Substitutions in a nanobody directed at a DUF1840 protein

The target was a DUF1840 domain-containing protein from Gammaproteobacteria. Its binding site was a helical surface combining hydrophobic side chains with polar and charged ones.

Target sequence: MLVTFKTKYYSEITLFGHIATHLLNIMGHSGTVPGAFRPEELPAALQKLMIAVDDKTNMTTDTTIDDDNDDEHDVSLRSRALPVIALLQSAIDANVNVMWE

The binder was a nanobody (VHH) of 125 residues, with the starting sequence: QLQLQESGPGLVKPSETLSLTCTVSGGLSISYYLYWGWIRQPPGKGLEWIGHIGFSGRTNYNPSLENRVTISVDTSKNQFSLKLSSVTAADTAVYYCARGNPGGPPGTVGFFAYRGQGTLVTVSS

Folding the sequences together gives this model.
């Protein structure tokens, strides 16, 4: 049900399994749990995720410009991807792996 | 540590194009971040958002400026730029380049809290 992304120098990120799998698929991974990206795989994974976030038509038709509204009940895939992007940036900078379980 | 440095002419004649470059150094390359942008502060006034460019090249400009603004990225030089056409004295300001905060609302000062030291551009004949 829950999947937690981890890397050495950044706070863990816990997501519902279907959200985590979807983000992993965007990053070019099958979405199997547990899993990991080696440091050399991280730049490509990050690039794919950033492209998806910047192109609202690729994430969902439900993604809106006002996703930062606190009264939203459905969580957009874009808003879930942003913390994972930050985790990947930290891991690339530190040259460490990223894992999830 | 990520560093941003503005460069370009400090004096521009009316009707000409203001052109500035931001050089990014000291951290991950420019291509690892979602948003880069420009803000300015006219003398004696508050900060004004100019625009930003996203990772895929999509631009978002302040509606009051949008027909005069071009923001572009040169990843090979680790730089991004601002061109503001048809300038007048009202465009005299300190210009800052900045990294965008992906979680914040665009068009606010908070979206561009991480910025360079600024460069004064004076529009004068």
């Amino acid at each position: 049900m829950l999947v937690t992304f981890k890397t050495k120098y950044y706070s863990e990120i816990t997501l519902f399994g279907h959200i985590a799998t979807h983000l992993l698929n965007i990053m070019g991974h099958s979405g199997t749990v547990p899993g990991a990206f080696r440091p050399e795989e991280l730049p490509a994974a990050l690039q794919k995720l950033m492209i998806a976030v910047d192109d609202k038509t690729n994430m969902t038709t439900d993604t809106t410009i006002d996703d930062d509204n606190d009264d939203e009940h459905d969580v957009s895939l874009r808003s879930r991807a942003l913390p994972v992007i930050a985790l990947l940036q930290s891991a690339i900078d530190a040259n460490v792996n990223v894992m999830w379980e | 540590q990520l560093q941003l440095q503005e460069s370009g002419p400090g004096l521009v004649k009316p009707s000409e194009t203001l052109s500035l470059t931001c050089t990014v150094s000291g951290g991950l390359s420019i291509s690892y971040y979602l948003y880069w942008g420009w803000i300015r502060q006219p003398p004696g006034k508050g900060l004004e958002w100019i625009g930003h460019i996203g990772f895929s090249g999509r631009t978002n400009y302040n509606p009051s400026l949008e027909n005069r603004v071009t923001i572009s990225v040169d990843t090979s030089k680790n730089q991004f730029s601002l061109k503001l056409s048809s300038v007048t004295a009202a465009d005299t300001a300190v210009y800052y380049c900045a990294r965008g905060n992906p979680g914040g609302p665009p068009g606010t000062v908070g979206f561009f809290a991480y910025r360079g030291q600024g460069t004064l551009v004076t529009v004068s004949s």

Residues are numbered sequentially along each chain, not by an antibody scheme, and all substitutions were in the binder's three variable loops, CDR1 to CDR3. The interfaces were predicted structures, and every change in binding was computed from them rather than measured. Each design was compared with the working design, the best up to that point.

R58S shortened a CDR2 arginine that only grazed target D54. Computed binding went down, and the arginine was kept. The design could not be placed reliably on the target, but losing a positive charge near the acidic D54 is a plausible cause.

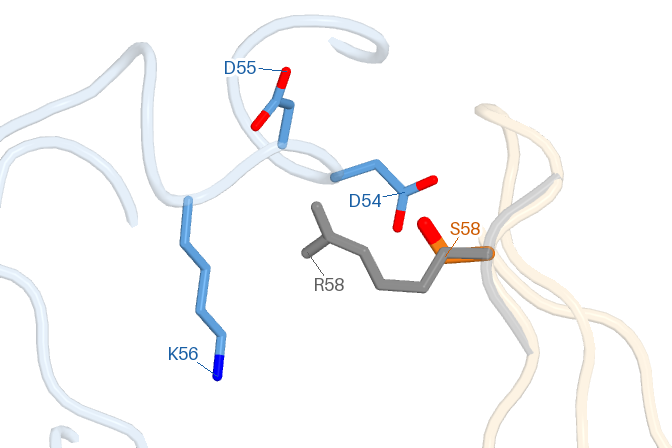
R58S is overlaid on the earlier pose near target D54, D55 and K56, with the old side chain in gray, the new in orange and the target's residues in blue. In every panel, a dashed line is a polar contact in that particular model; the description keeps to bonds found in a majority of the models.

P105G replaced a CDR3 proline that had no consistent contact with the target. Computed binding was essentially unchanged, and the substitution was not adopted. Glycine made no lasting contact either, suggesting that this position contributed little.

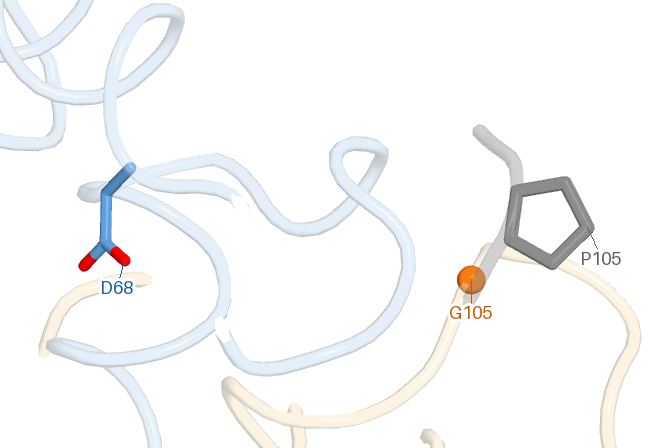
P105G is shown with target D68.

In CDR1, Y32R replaced a tyrosine that lay against target P43 and L46 and formed a backbone hydrogen bond with target Q89. The substitution was predicted to weaken binding greatly and was discarded. No dependable pose emerged; a flexible, charged side chain was probably a poor substitute for a ring on this nonpolar patch.

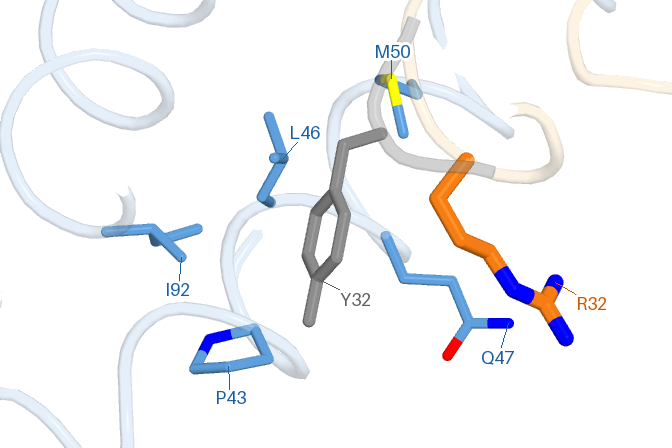
Y32R is overlaid on the earlier pose among target P43, L46, Q47, M50 and I92.

R58L put leucine in place of the arginine that brushed target D54. Computed binding fell, so the working design stood. The pose was uncertain, but the decline with both a small polar and a hydrophobic replacement suggested that arginine's charge or reach mattered.

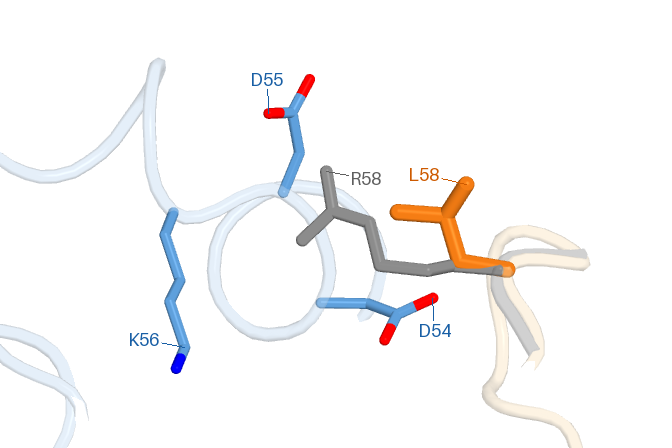
R58L is overlaid on the earlier pose near target D54, D55 and K56.

L34E introduced an acid where a CDR1 leucine rested on target M50. Computed binding went down sharply, and leucine was retained. The model gave no reliable placement, though burying a carboxylate against methionine would be expected to cost hydration with little in return.

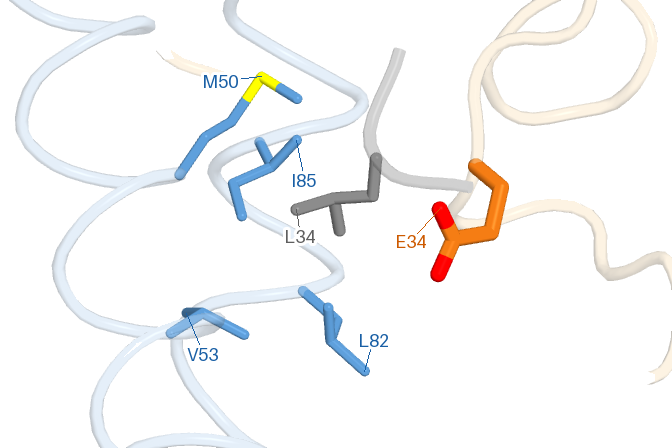
L34E is shown with target M50, V53, L82 and I85.

Y35R exchanged a CDR1 tyrosine that hydrogen-bonded to target R78. It was predicted to weaken binding and was set aside. Its contacts could not be assigned with confidence, but repulsion between the two arginines may have replaced a favorable polar interaction.

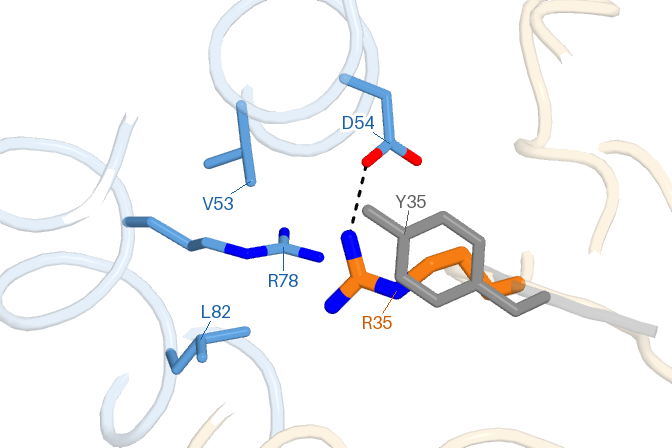
Y35R is shown with target V53, D54, R78 and L82.

G54S added a small hydroxyl side chain at a CDR2 glycine that had no stable target contact. Computed binding went up, and this became the working design. Binder S54 formed a hydrogen bond with target D54, probably helping by giving the carboxylate a partner while adding little bulk.

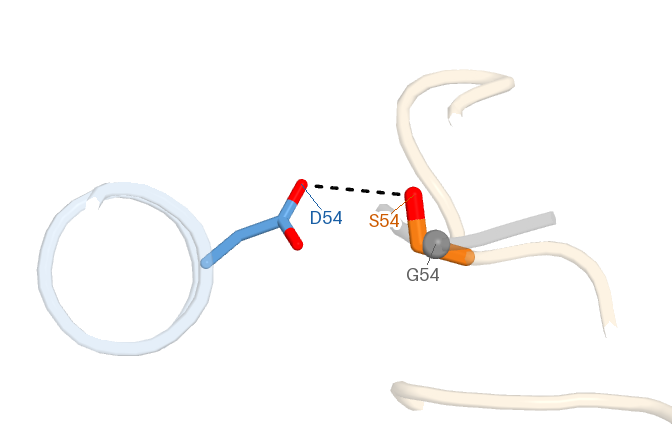
Binder substitution G54S is shown with target D54.

F55R replaced the neighboring CDR2 phenylalanine, which lay across target M50, I51 and D54. It was predicted to weaken binding greatly and was not kept. The arginine formed a salt bridge with target D54, and the binder shifted. Binder L28 lost target D93 and gained P43, while binder Y33 reached target L46. Binder Y32 met target Q47 but lost L46 and its backbone hydrogen bond with Q89. The new charge pair apparently could not repay the lost hydrophobic packing and the disturbance to CDR1.

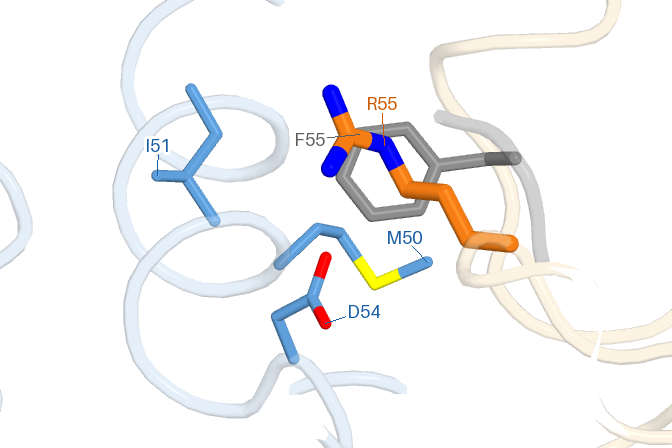
F55R is shown with target M50, I51 and D54.

L28F placed an aromatic ring where a CDR1 leucine contacted target Q89, I92 and D93. Computed binding dropped steeply, leaving the working design as it was. Without a trustworthy pose the cause was uncertain, but the larger, rigid ring may not have fitted where the branched leucine did.

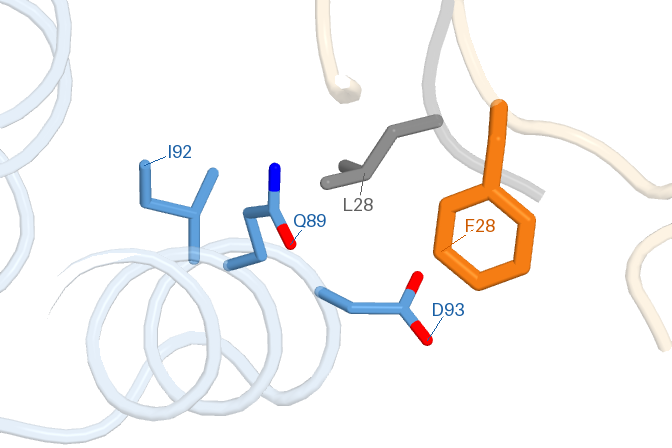
L28F is overlaid on the earlier pose beside target Q89, I92 and D93.

In CDR3, P102K replaced a proline that sat against target L82. The substitution was predicted to strengthen binding and was carried forward with G54S. The lysine itself only skimmed L82, but binder R58, P106 and F111 gained contacts with target N58, R78 and L82, respectively, while binder L34 lost one with target I85. The benefit may therefore have come from releasing proline's backbone constraint and letting the loop resettle.

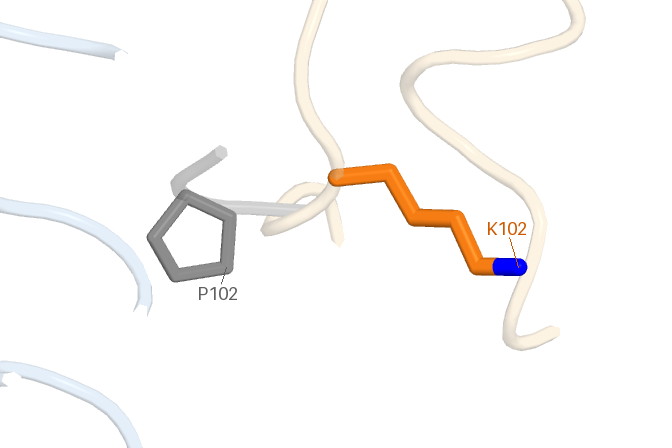
P102K is shown with the old binder overlaid on the new pose and no target residue close enough to draw.

L28Y put tyrosine in place of the leucine lying against target Q89, I92 and D93. Computed binding went far down, and leucine stayed. This design also lacked a reliable pose. Since rings with and without a hydroxyl both fared badly, size or shape was the likelier problem.

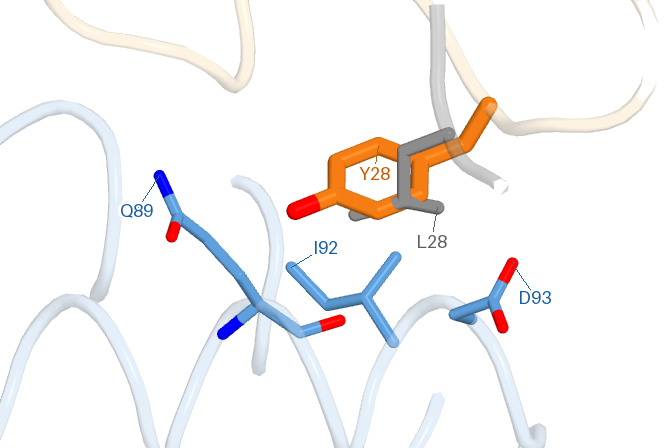
L28Y is shown with target Q89, I92 and D93.

F111L reduced a CDR3 side chain that touched target L82. Computed binding held about level, and phenylalanine was retained. The leucine had no persistent target contact, and binder P106 lost its contact with target R78, so neither interaction seemed to contribute much.

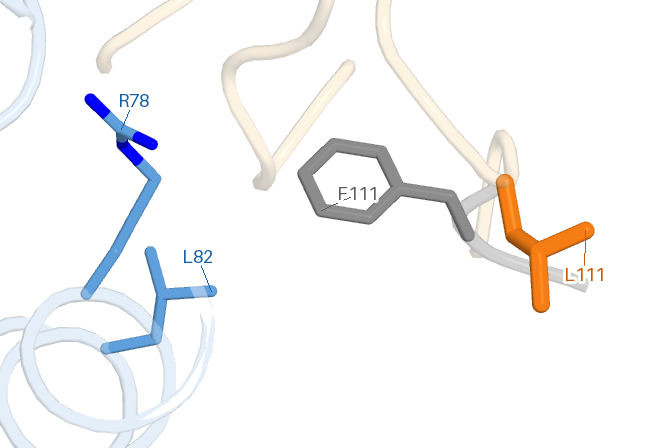
F111L is shown with target R78 and L82.

N101F introduced a ring at a CDR3 asparagine with no regular target contact. It was predicted to leave binding about the same and was not adopted. The phenylalanine met target A86, and binder L34 regained target I85, but binder R58, P106 and F111 lost target N58, R78 and L82, respectively. These gains and losses may have offset each other, or all been minor.

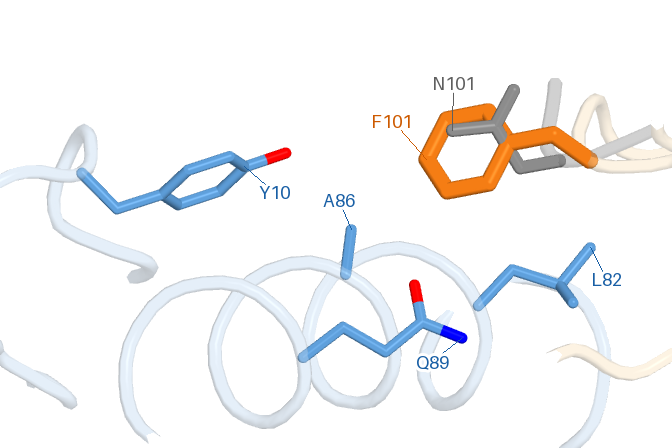
N101F is shown with target Y10, L82, A86 and Q89.

K102G removed the CDR3 lysine side chain that lightly touched target L82. Computed binding rose, and this became the working design. Binder G102 formed a backbone hydrogen bond with target R78, and binder Y35 gained a hydrogen bond with target D54, while binder P106 and F111 lost their contacts with target R78 and L82. The progression from proline through lysine to glycine suggested that backbone freedom mattered more here than side-chain packing.

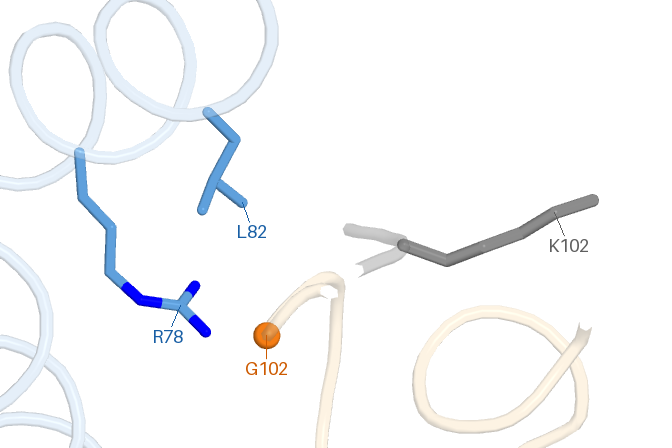
K102G is shown near target R78 and L82, with the old binder overlaid on the new pose.

Y32W enlarged the CDR1 aromatic residue that contacted target P43, L46 and I92 and had a backbone hydrogen bond with Q89. It was predicted to weaken binding greatly, so tyrosine was kept. Tryptophan preserved that bond and the P43 and L46 contacts but touched target Q47 instead of I92, and binder G102 lost its bond with target R78. Together with Y32R, this suggested that the patch suited tyrosine's particular shape, and that aromatic character alone was insufficient.

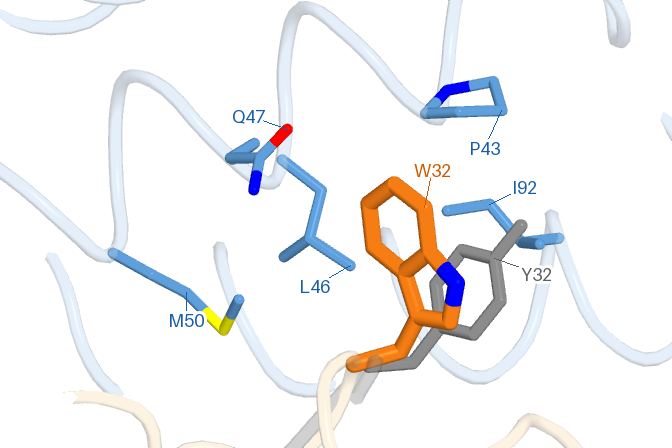
Y32W is shown with target P43, L46, Q47, M50 and I92.

Y33Q replaced a CDR1 tyrosine that leaned on target Q89. Computed binding went down sharply, and the substitution was rejected. The glutamine hydrogen-bonded to Q89, but the backbone bond between binder G102 and target R78 disappeared. A hydrogen bond between flexible amides, which must compete with water, was probably worth less than the ring's packing and the lost bond.

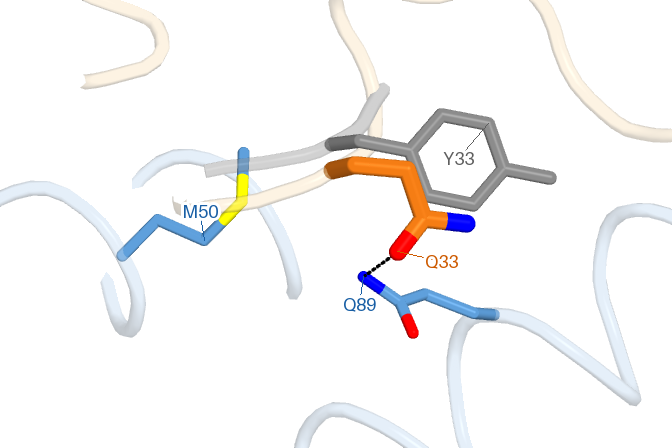
Y33Q is shown with target M50 and Q89.

The best design overall carried G54S and P102G relative to the start, the latter reached by way of lysine. Its computed binding was far above that of the starting design, and its interface was predicted with moderate confidence.

Final sequence: QLQLQESGPGLVKPSETLSLTCTVSGGLSISYYLYWGWIRQPPGKGLEWIGHISFSGRTNYNPSLENRVTISVDTSKNQFSLKLSSVTAADTAVYYCARGNGGGPPGTVGFFAYRGQGTLVTVSS

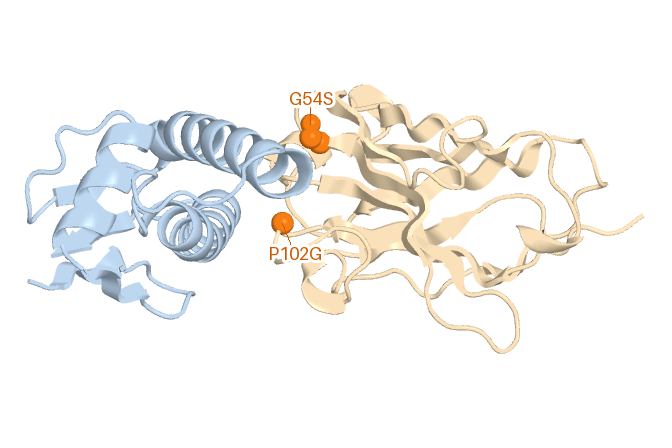
The final complex is shown with the target in pale blue, the binder in pale orange and the side chains that differ from the start as orange spheres.

Overall, the predictions favored a binder that covered the target's nonpolar surface with closely fitted side chains. In CDR1 these were leucine at 28 beside target I92, tyrosine at 32 over target P43, L46 and I92, tyrosine at 33 against target Q89, and leucine at 34 on target M50, V53 and I85. In CDR2, phenylalanine at 55 covered target M50 and I51.

Around target D54 the predictions favored polar partners: binder Y35, which ended up hydrogen-bonded to target D54 and T57, and binder R58, which formed a salt bridge with D54. Serine was preferred to glycine at binder position 54, although its hydrogen bond was not among the final contacts. At binder position 102, glycine was favored, with its backbone bonded to target R78, whereas the substitutions tried at 101, 105 and 111 made little difference. The predictions argued against charge in the hydrophobic contacts, bulkier rings at 28 or 32, arginine at 35, removal of the arginine at 58, and trading aromatic packing for a hydrogen bond or salt bridge.